Student: The target is universal stress protein UspA from Actinomycetes.

Target sequence: MDAQPVVVGVDGGPDSLKALAWAAEYANTVGAPLIALAAVETPAVVGPYAMAGWVDPSILEERARTMLSDSVRDTLGDDARVDQTVLRGHPAEAIVAASRDARLVVVGSRGWGGFRGLLMGSVSQHVVAHSRSPVVVLPRQADDA

Starting minibinder: SKYYTDADSVADIINDVKDEDGNKVLEPVIGDIEIIIHIPSPDPDIKIIILILKDGDIIIIIKDKDGNVYLERIKN

This is the structural model for those sequences.
């Protein structure tokens, strides 16, 4: 078993890409492996899709792999050494599960600074509440809103 | 240096922690927070939060089960 990794949740949004960049810099500084983790939920099936019996999960997984590959390339460059992992399930639960073996978990937040207070998305709030390892939250600065 | 909050989540603690006069003590610095670190405790009623500000100052927040908060700002 290699050294405990840094784990970062990636959904392709700007908060998660900031988290990815920070996590990569930190992992490189401390000499730890980096896992970029995306999760694929089976959608709540409604209407015609429920009657057809399923949505093909391999399509959803392939979209997540493409999003993750694009995120890593766009944020860290073509040569980044990042374990890119796609898991089935709710993103927060996937990250919490990974936290048991992680040195550190990194997530973003909406971070609306100033008098509006700090805002965290539901995934980040759940990860902070349940992670078995320290969680770094990177608030988006107020002028990014 | 004793403060208070009824809040339980990290975000709510940061937004709500108050001094004895009811003033939200972190409100003036929320926009300066660059990094928030939550350290898990074996006691789930204890919250340990570290804030790193744009100027490099560090704020340590420890909240117990009764809502009492220890808060210390360490200058860079």
């Amino acid at each position: 078993m290699d050294a405990q990794p840094v784990v970062v949740g990636v959904d392709g949004g700007p908060d998660s890409l900031k988290a990815l960049a920070w996590a990569a810099e930190y992992a490189n500084t401390v000499g730890a492996p980096l896992i970029a983790l995306a999760a694929v939920e089976t959608p709540a099936v409604v209407g015609p899709y429920a009657m057809a019996g399923w949505v093909d999960p391999s399509i959803l997984e392939e979209r997540a792999r493409t999003m993750l590959s694009d995120s890593v390339r766009d944020t860290l460059g073509d040569d980044a050494r990042v374990d890119q992992t796609v898991l089935r399930g709710h993103p927060a639960e996937a990250i919490v599960a990974a936290s048991r073996d992680a040195r550190l978990v990194v997530v973003g937040s909406r971070g609306w600074g100033g008098f509006r207070g700090l805002l965290m998305g539901s995934v980040s709030q759940h990860v902070v509440a349940h992670s078995r390892s320290p969680v770094v939250v990177l608030p988006r600065q107020a002028d990014d809103a | 240096s004793k403060y208070y909050t009824d809040a339980d989540s990290v975000a709510d603690i940061i937004n709500d922690v108050k001094d004895e006069d009811g003033n939200k003590v972190l409100e003036p610095v929320i926009g300066d927070i660059e990094i928030i670190i939550h350290i898990p405790s074996p006691d789930p009623d204890i919250k340990i939060i570290i804030l790193i500000l744009k100027d490099g100052d560090i704020i340590i927040i420890i909240k117990d089960k009764d809502g009492n908060v220890y808060l210390e700002r360490i200058k860079n």

All structures and binding effects here are computed, not measured.

The first trial is Pro40Met. This binder loop proline rests against the target's Ser133 and Pro134. What happens?

Tutor: The mutation is predicted to destabilize the complex severely, and the binder can no longer be placed reliably. Proline's compact, rigid ring may shape the loop in a way flexible methionine cannot. The starting design remains our baseline, the best design so far.

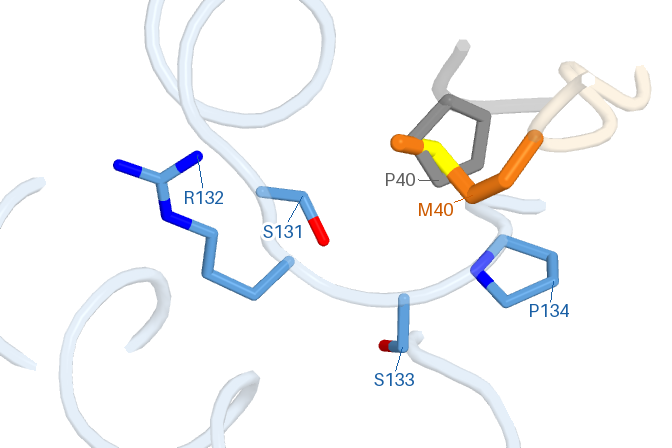
Pro40Met near target Ser133 and Pro134, with the old side chain gray, the new one orange and target residues blue. Here and below, any dashes link polar atoms that lie close in one sampled model; the description keeps to bonds found in a majority of the models.

Student: What about Ala11Ile + Pro28Asp? Ala11, in the binder's first helix, touches target Met120. Pro28, in its second helix, has no consistent target contact.

Tutor: The pair is predicted to destabilize the complex and is dropped. Ile11 reaches target Leu118 as well as Met120, but binder Asn15 loses its contacts with target Gly117 and Leu118, including a hydrogen bond. Extra bulk may displace the helix, though replacing the proline could also matter.

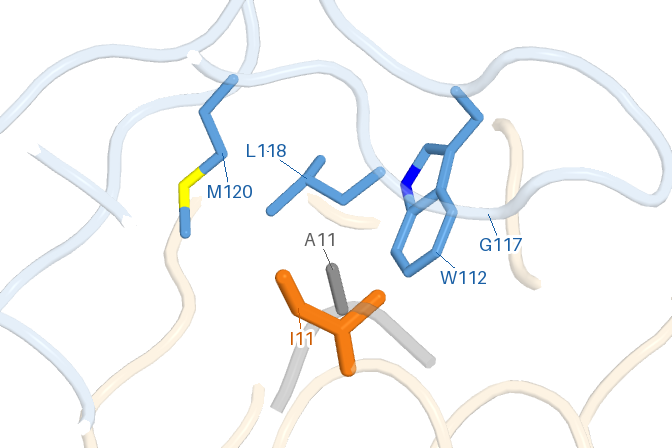
Ala11Ile beside target Gly117, Leu118 and Met120.

Student: Ile35Val shortens a residue in the binder's first strand that lies against target Trp22 and Leu138. How does it fare?

Tutor: It is predicted to stabilize the complex, so Val35 enters the baseline. Valine keeps both contacts, and neighboring Ile36 gains packing against target Val137. Removing one carbon while keeping a branched, strand-friendly side chain may let the strand settle more comfortably.

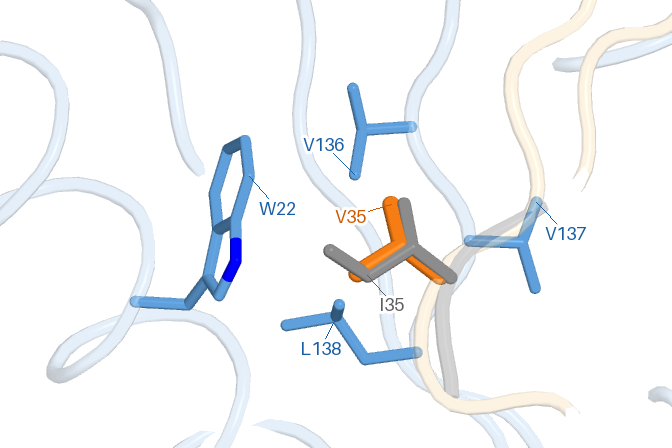
Ile35Val with target Trp22, Val137 and Leu138.

Student: Glu34Asp shortens the residue next door, which only grazes target Val137, Leu138, Pro139 and Gln141. Does that matter?

Tutor: Destabilization is predicted, so Glu34 stays. Aspartate still brushes all of these except Val137, and the charge is unchanged. Such faint contacts do not explain the result.

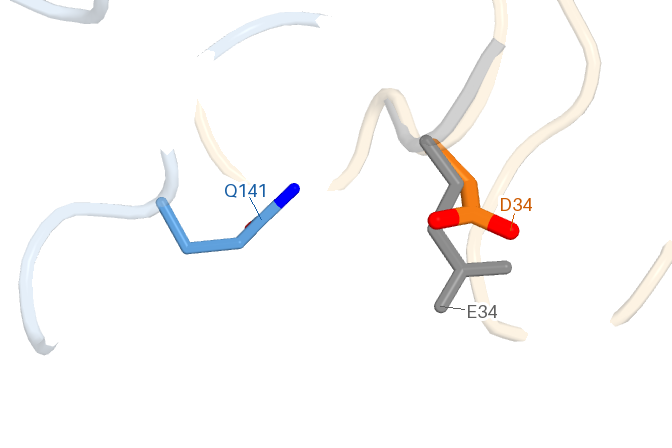
Glu34Asp near target Gln141.

Student: And Ile30Leu, where the binder's second helix leans on target Trp112?

Tutor: Predicted stability is essentially unchanged, and the baseline keeps Ile30. Leucine also meets Trp112, whose broad ring can probably accommodate either hydrophobic shape.

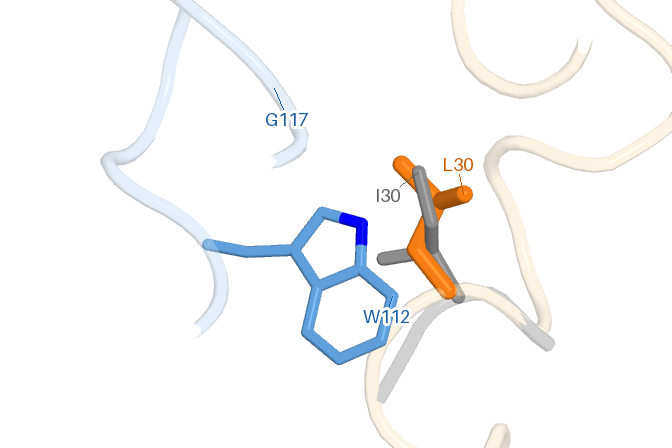
Ile30Leu with target Trp112 and Gly117.

Student: The next trial is Ala11Asp + His38Tyr. Ala11 touches target Met120. His38, on the binder's strand, contacts target Val128 and pairs backbone to backbone with target Val135.

Tutor: Together they are predicted to destabilize the complex, and neither is kept. Tyr38 preserves both interactions. Asp11 touches target Leu118 and Met120 and hydrogen-bonds to target Gln125, while binder Val10 also reaches Met120. Putting a charge or a hydroxyl near hydrophobic residues may cost more than the new contacts repay, but the two effects cannot be separated.

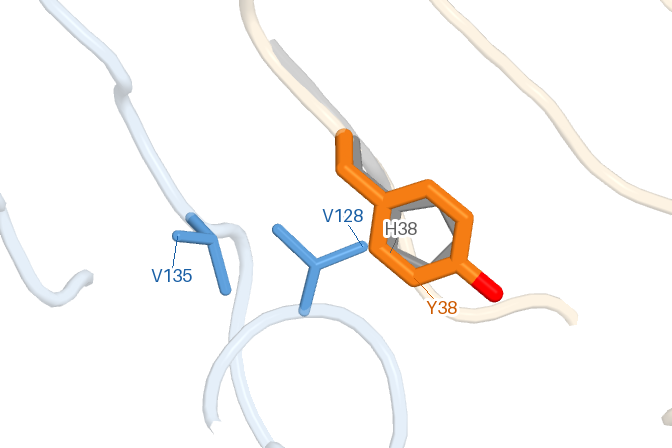
His38Tyr beside target Val128 and Val135.

Student: How about Asn15Val + Ile36Val? Asn15, in the first helix, touches target Gly117 and Leu118 and hydrogen-bonds to the latter's backbone. Ile36 sits against target Leu118, Val137 and Pro139, pairing its backbone with Val137.

Tutor: This combination is predicted to destabilize the complex, so the baseline stands. Val15 contacts target Trp112 instead, and binder Ile14 joins it there. Val36 keeps the backbone pairing but packs only against Pro139, and binder Lys54 loses its hydrogen bond to target Gln141. Lost polar bonds or thinner packing could each be responsible.

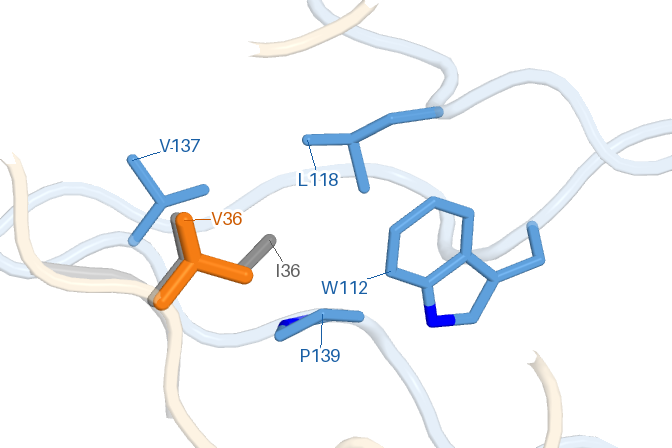
Ile36Val among target Leu118, Val137 and Pro139.

Student: Ile36Tyr alone puts a ring at that same spot, among target Leu118, Val137 and Pro139. What follows?

Tutor: The complex is predicted to be strongly destabilized, and Ile36 stays. Tyrosine retains the backbone pairing but trades target Pro139 for Met120, while binder Val35 loses target Leu138. The ring seems to fit poorly enough to disturb the neighboring packing.

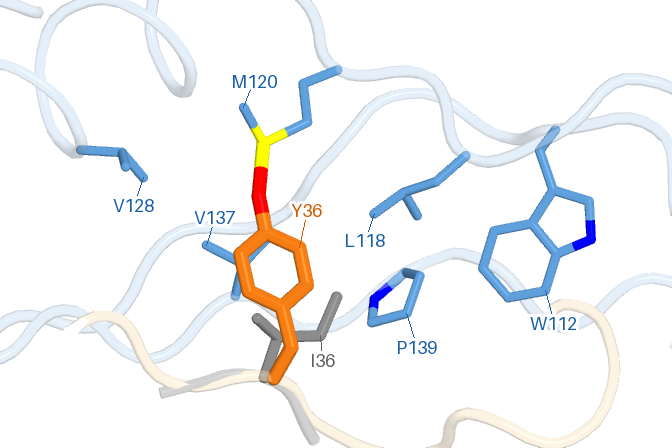
Ile36Tyr with target Leu118, Met120, Val137 and Pro139.

Student: Glu34Asp + Val35Ala + Ile36Thr + His38Tyr changes much of the strand. On the target, Glu34 skims the stretch around Pro139, Val35 meets Trp22 and Leu138, Ile36 meets Leu118, Val137 and Pro139, and His38 meets Val128.

Tutor: The set is predicted to destabilize the complex greatly and is discarded. Backbone pairing survives and Tyr38 still touches Val128, but Ala35 and Thr36 lose their side-chain packing, and binder Ile33 loses its backbone hydrogen bond to target Gln141. This suggests that strand pairing needs hydrophobic support, although Glu34Asp is already unfavorable alone.

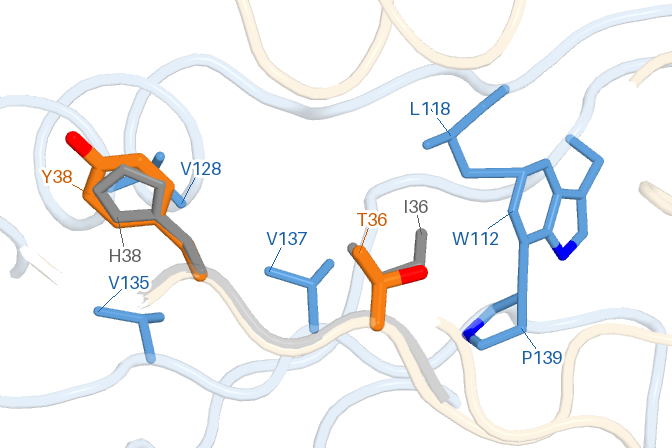
Ile36Thr + His38Tyr with target Leu118, Val128, Val135 and Val137.

Student: What does Ala11Gly + Pro42Asp do? It removes the methyl group touching target Met120 and replaces a binder loop proline with no lasting target contact.

Tutor: The pair is predicted to stabilize the complex, and both join Val35 in the baseline. Gly11 merely brushes target Leu118, Asp42 finds no regular partner, and binder Ile36 loses its packing against target Val137. The contacts do not explain the gain, and neither mutation can be credited alone.

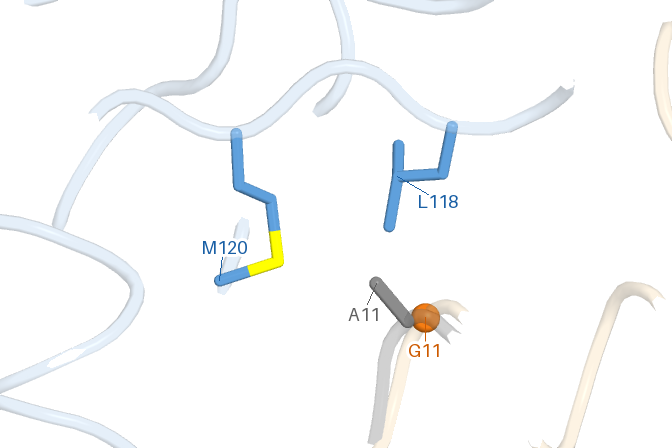
Ala11Gly near target Leu118 and Met120.

Student: Next is Ile33Val + Ile36Leu + Pro40Leu + Lys54Met. Loop residue Ile33 touches target Trp112 and bonds through its backbone to target Gln141. Ile36 packs against target Leu118 and Pro139, and Pro40 against target Ser133 and Pro134. Lys54, also in a loop, hydrogen-bonds to Gln141 and forms a salt bridge with target Asp143.

Tutor: A large destabilization is predicted, so none is carried forward. Val33 keeps its interactions. Leu36 stays paired but shifts its packing to target Val137, Leu40 trades Pro134 for target Arg132, and Met54 loses both polar bonds. Binder Ile30 gains contact with target Gly117, and binder His38 a hydrogen bond to target Val128, apparently too little to compensate. Any of the losses could contribute.

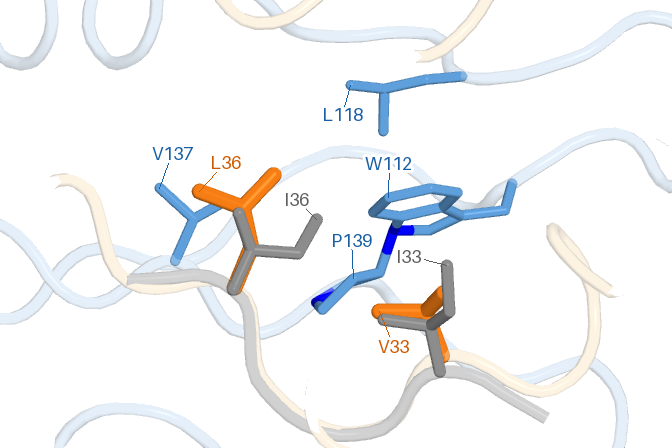
Ile36Leu + Ile33Val with target Trp112, Leu118, Val137 and Pro139.

Student: And Gly31Gln + Pro40Gly? Gly31, in the second helix, hardly reaches target Gln141, while Pro40 rests on target Ser133 and Pro134.

Tutor: These are predicted to destabilize the complex sharply, leaving the baseline as it is. Gln31 remains marginal, and Gly40 has no dependable target contact. Losing proline's packing and rigidity is the likelier cause, given Pro40Met, though Gln31 may play a part.

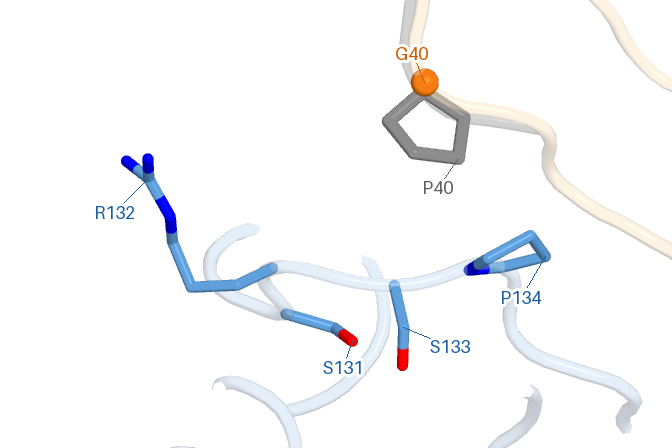
Pro40Gly beside target Ser133 and Pro134.

Student: Ile30Val trims the helix residue lying on target Trp112. What is the effect?

Tutor: It is predicted to leave the complex about as stable as before, so Ile30 remains. Valine keeps the packing and adds a backbone hydrogen bond to Trp112, while binder His38 gains one to the backbone of target Val128. As with leucine, the position seems tolerant of similar hydrophobic residues.

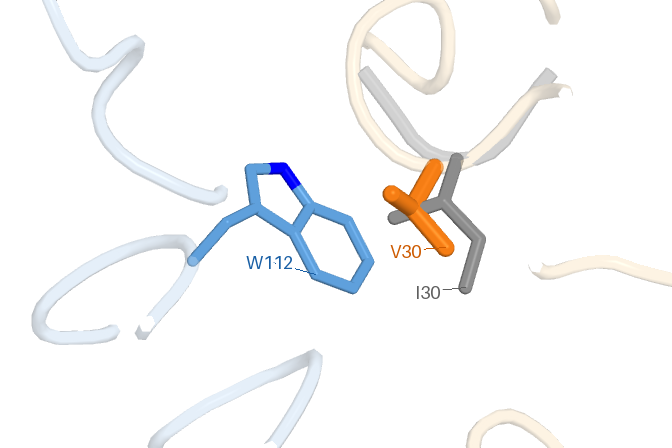
Ile30Val against target Trp112.

Student: What about Ser41Phe, at a binder loop position with no persistent target contact?

Tutor: No appreciable change in stability is predicted, and it is not adopted. Binder Ile36 regains packing against target Val137, but the new ring finds no steady partner, which probably explains its small influence.

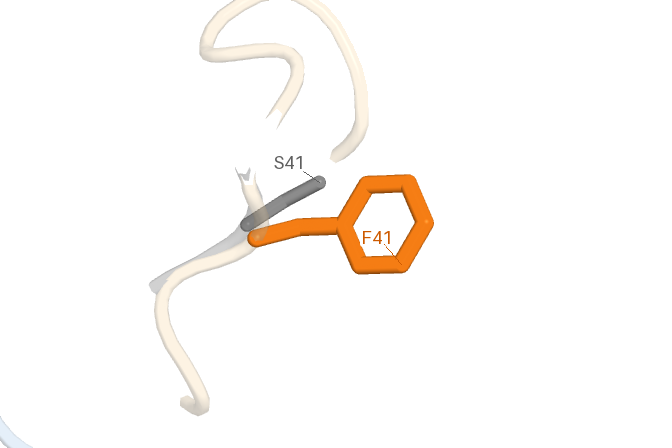
Ser41Phe, with no target residue close enough to be drawn.

Student: Now take Val10Ile + Asn15Lys + His38Phe + Ser41Phe. In the first helix, Val10 touches target Val128 and Asn15 touches target Gly117. His38 also meets Val128 and pairs with target Val135, while Ser41 has no regular partner.

Tutor: The combination is predicted to stabilize the complex, and all four enter the baseline. Ile10 keeps Val128. Lys15 keeps Gly117 and hydrogen-bonds to the backbones of target Gly113, Gly114 and Arg116. Phe38 retains histidine's interactions and adds target Leu118 and Val137, while Phe41 stays unengaged. Binder Gly11 and Asp12 gain hydrogen bonds to the backbones of target Leu118 and Gly117, respectively, and binder Ile14 meets target Trp112.

Lysine's long reach and amino group plausibly suit that loop's backbone carbonyls, and phenylalanine may suit the hydrophobic patch because it lacks tyrosine's hydroxyl. Neither effect is isolated here.

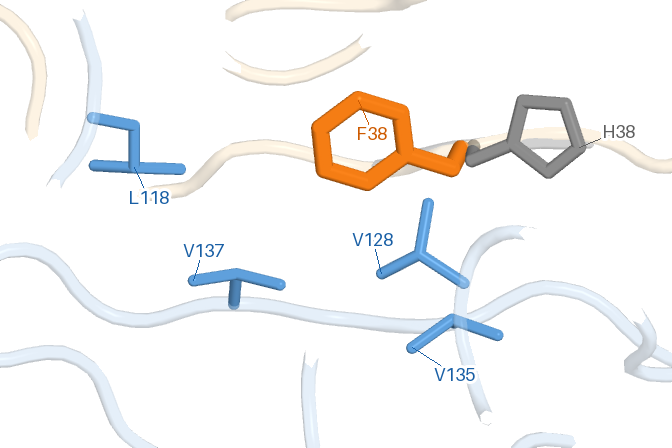
His38Phe among target Leu118, Val128, Val135 and Val137.

Student: How does Gly11Asp + Asp16Ile + Val17Pro + Phe41Asp fare? Gly11 shares a backbone hydrogen bond with target Leu118. Asp16 in the first helix and the loop residues Val17 and Phe41 have no sustained target contacts.

Tutor: They are predicted to destabilize the complex drastically and are rejected. No reliable bound arrangement emerges, so there are no contacts to interpret. Asp11 might crowd the target loop, or Pro17 might distort the backbone just after the helix.

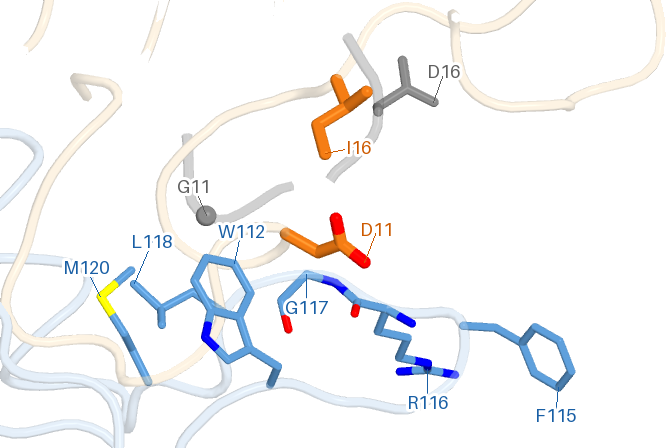
Gly11Asp + Asp16Ile, overlaid on the baseline's pose near target Trp112, Gly117, Leu118 and Met120.

Student: Which design comes out best overall?

Tutor: The one carrying Val10Ile + Ala11Gly + Asn15Lys + Ile35Val + His38Phe + Ser41Phe + Pro42Asp. It is predicted to form a far more stable complex than the starting design, with a confidently modelled interface.

Final sequence: SKYYTDADSIGDIIKDVKDEDGNKVLEPVIGDIEVIIFIPFDDPDIKIIILILKDGDIIIIIKDKDGNVYLERIKN

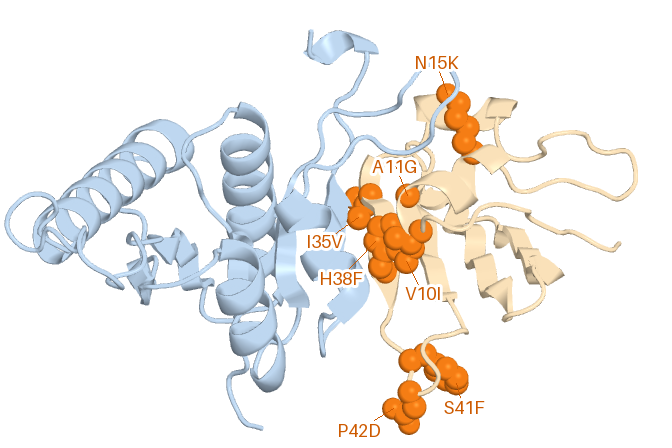
The whole final complex, with the target pale blue, the binder pale orange and side chains that differ from the start as orange spheres.

Student: So what does this target want from a binder?

Tutor: The predictions favor a binder strand that pairs with target Val135 and Val137 and carries well-fitted hydrophobic side chains: valine at 35 against target Trp22 and Leu138, isoleucine at 36 against target Leu118 and Pro139, and phenylalanine at 38 against target Val128. They also favor glutamate over aspartate at 34, and proline at 40 beside target Ser133 and Pro134.

In the binder's first helix, the favored arrangement has a hydrophobic residue at 10, glycine at 11, and lysine at 15 reaching the target's glycine-rich loop. These choices, like Phe38, are supported only in combinations. Binder positions 14, 30 and 33 cover target Trp112, with isoleucine, leucine and valine about equal at 30.

The predictions argue against replacing Pro40 or Ile36 and, less directly, against stripping the strand's hydrophobic side chains or putting bulk or negative charge at 11.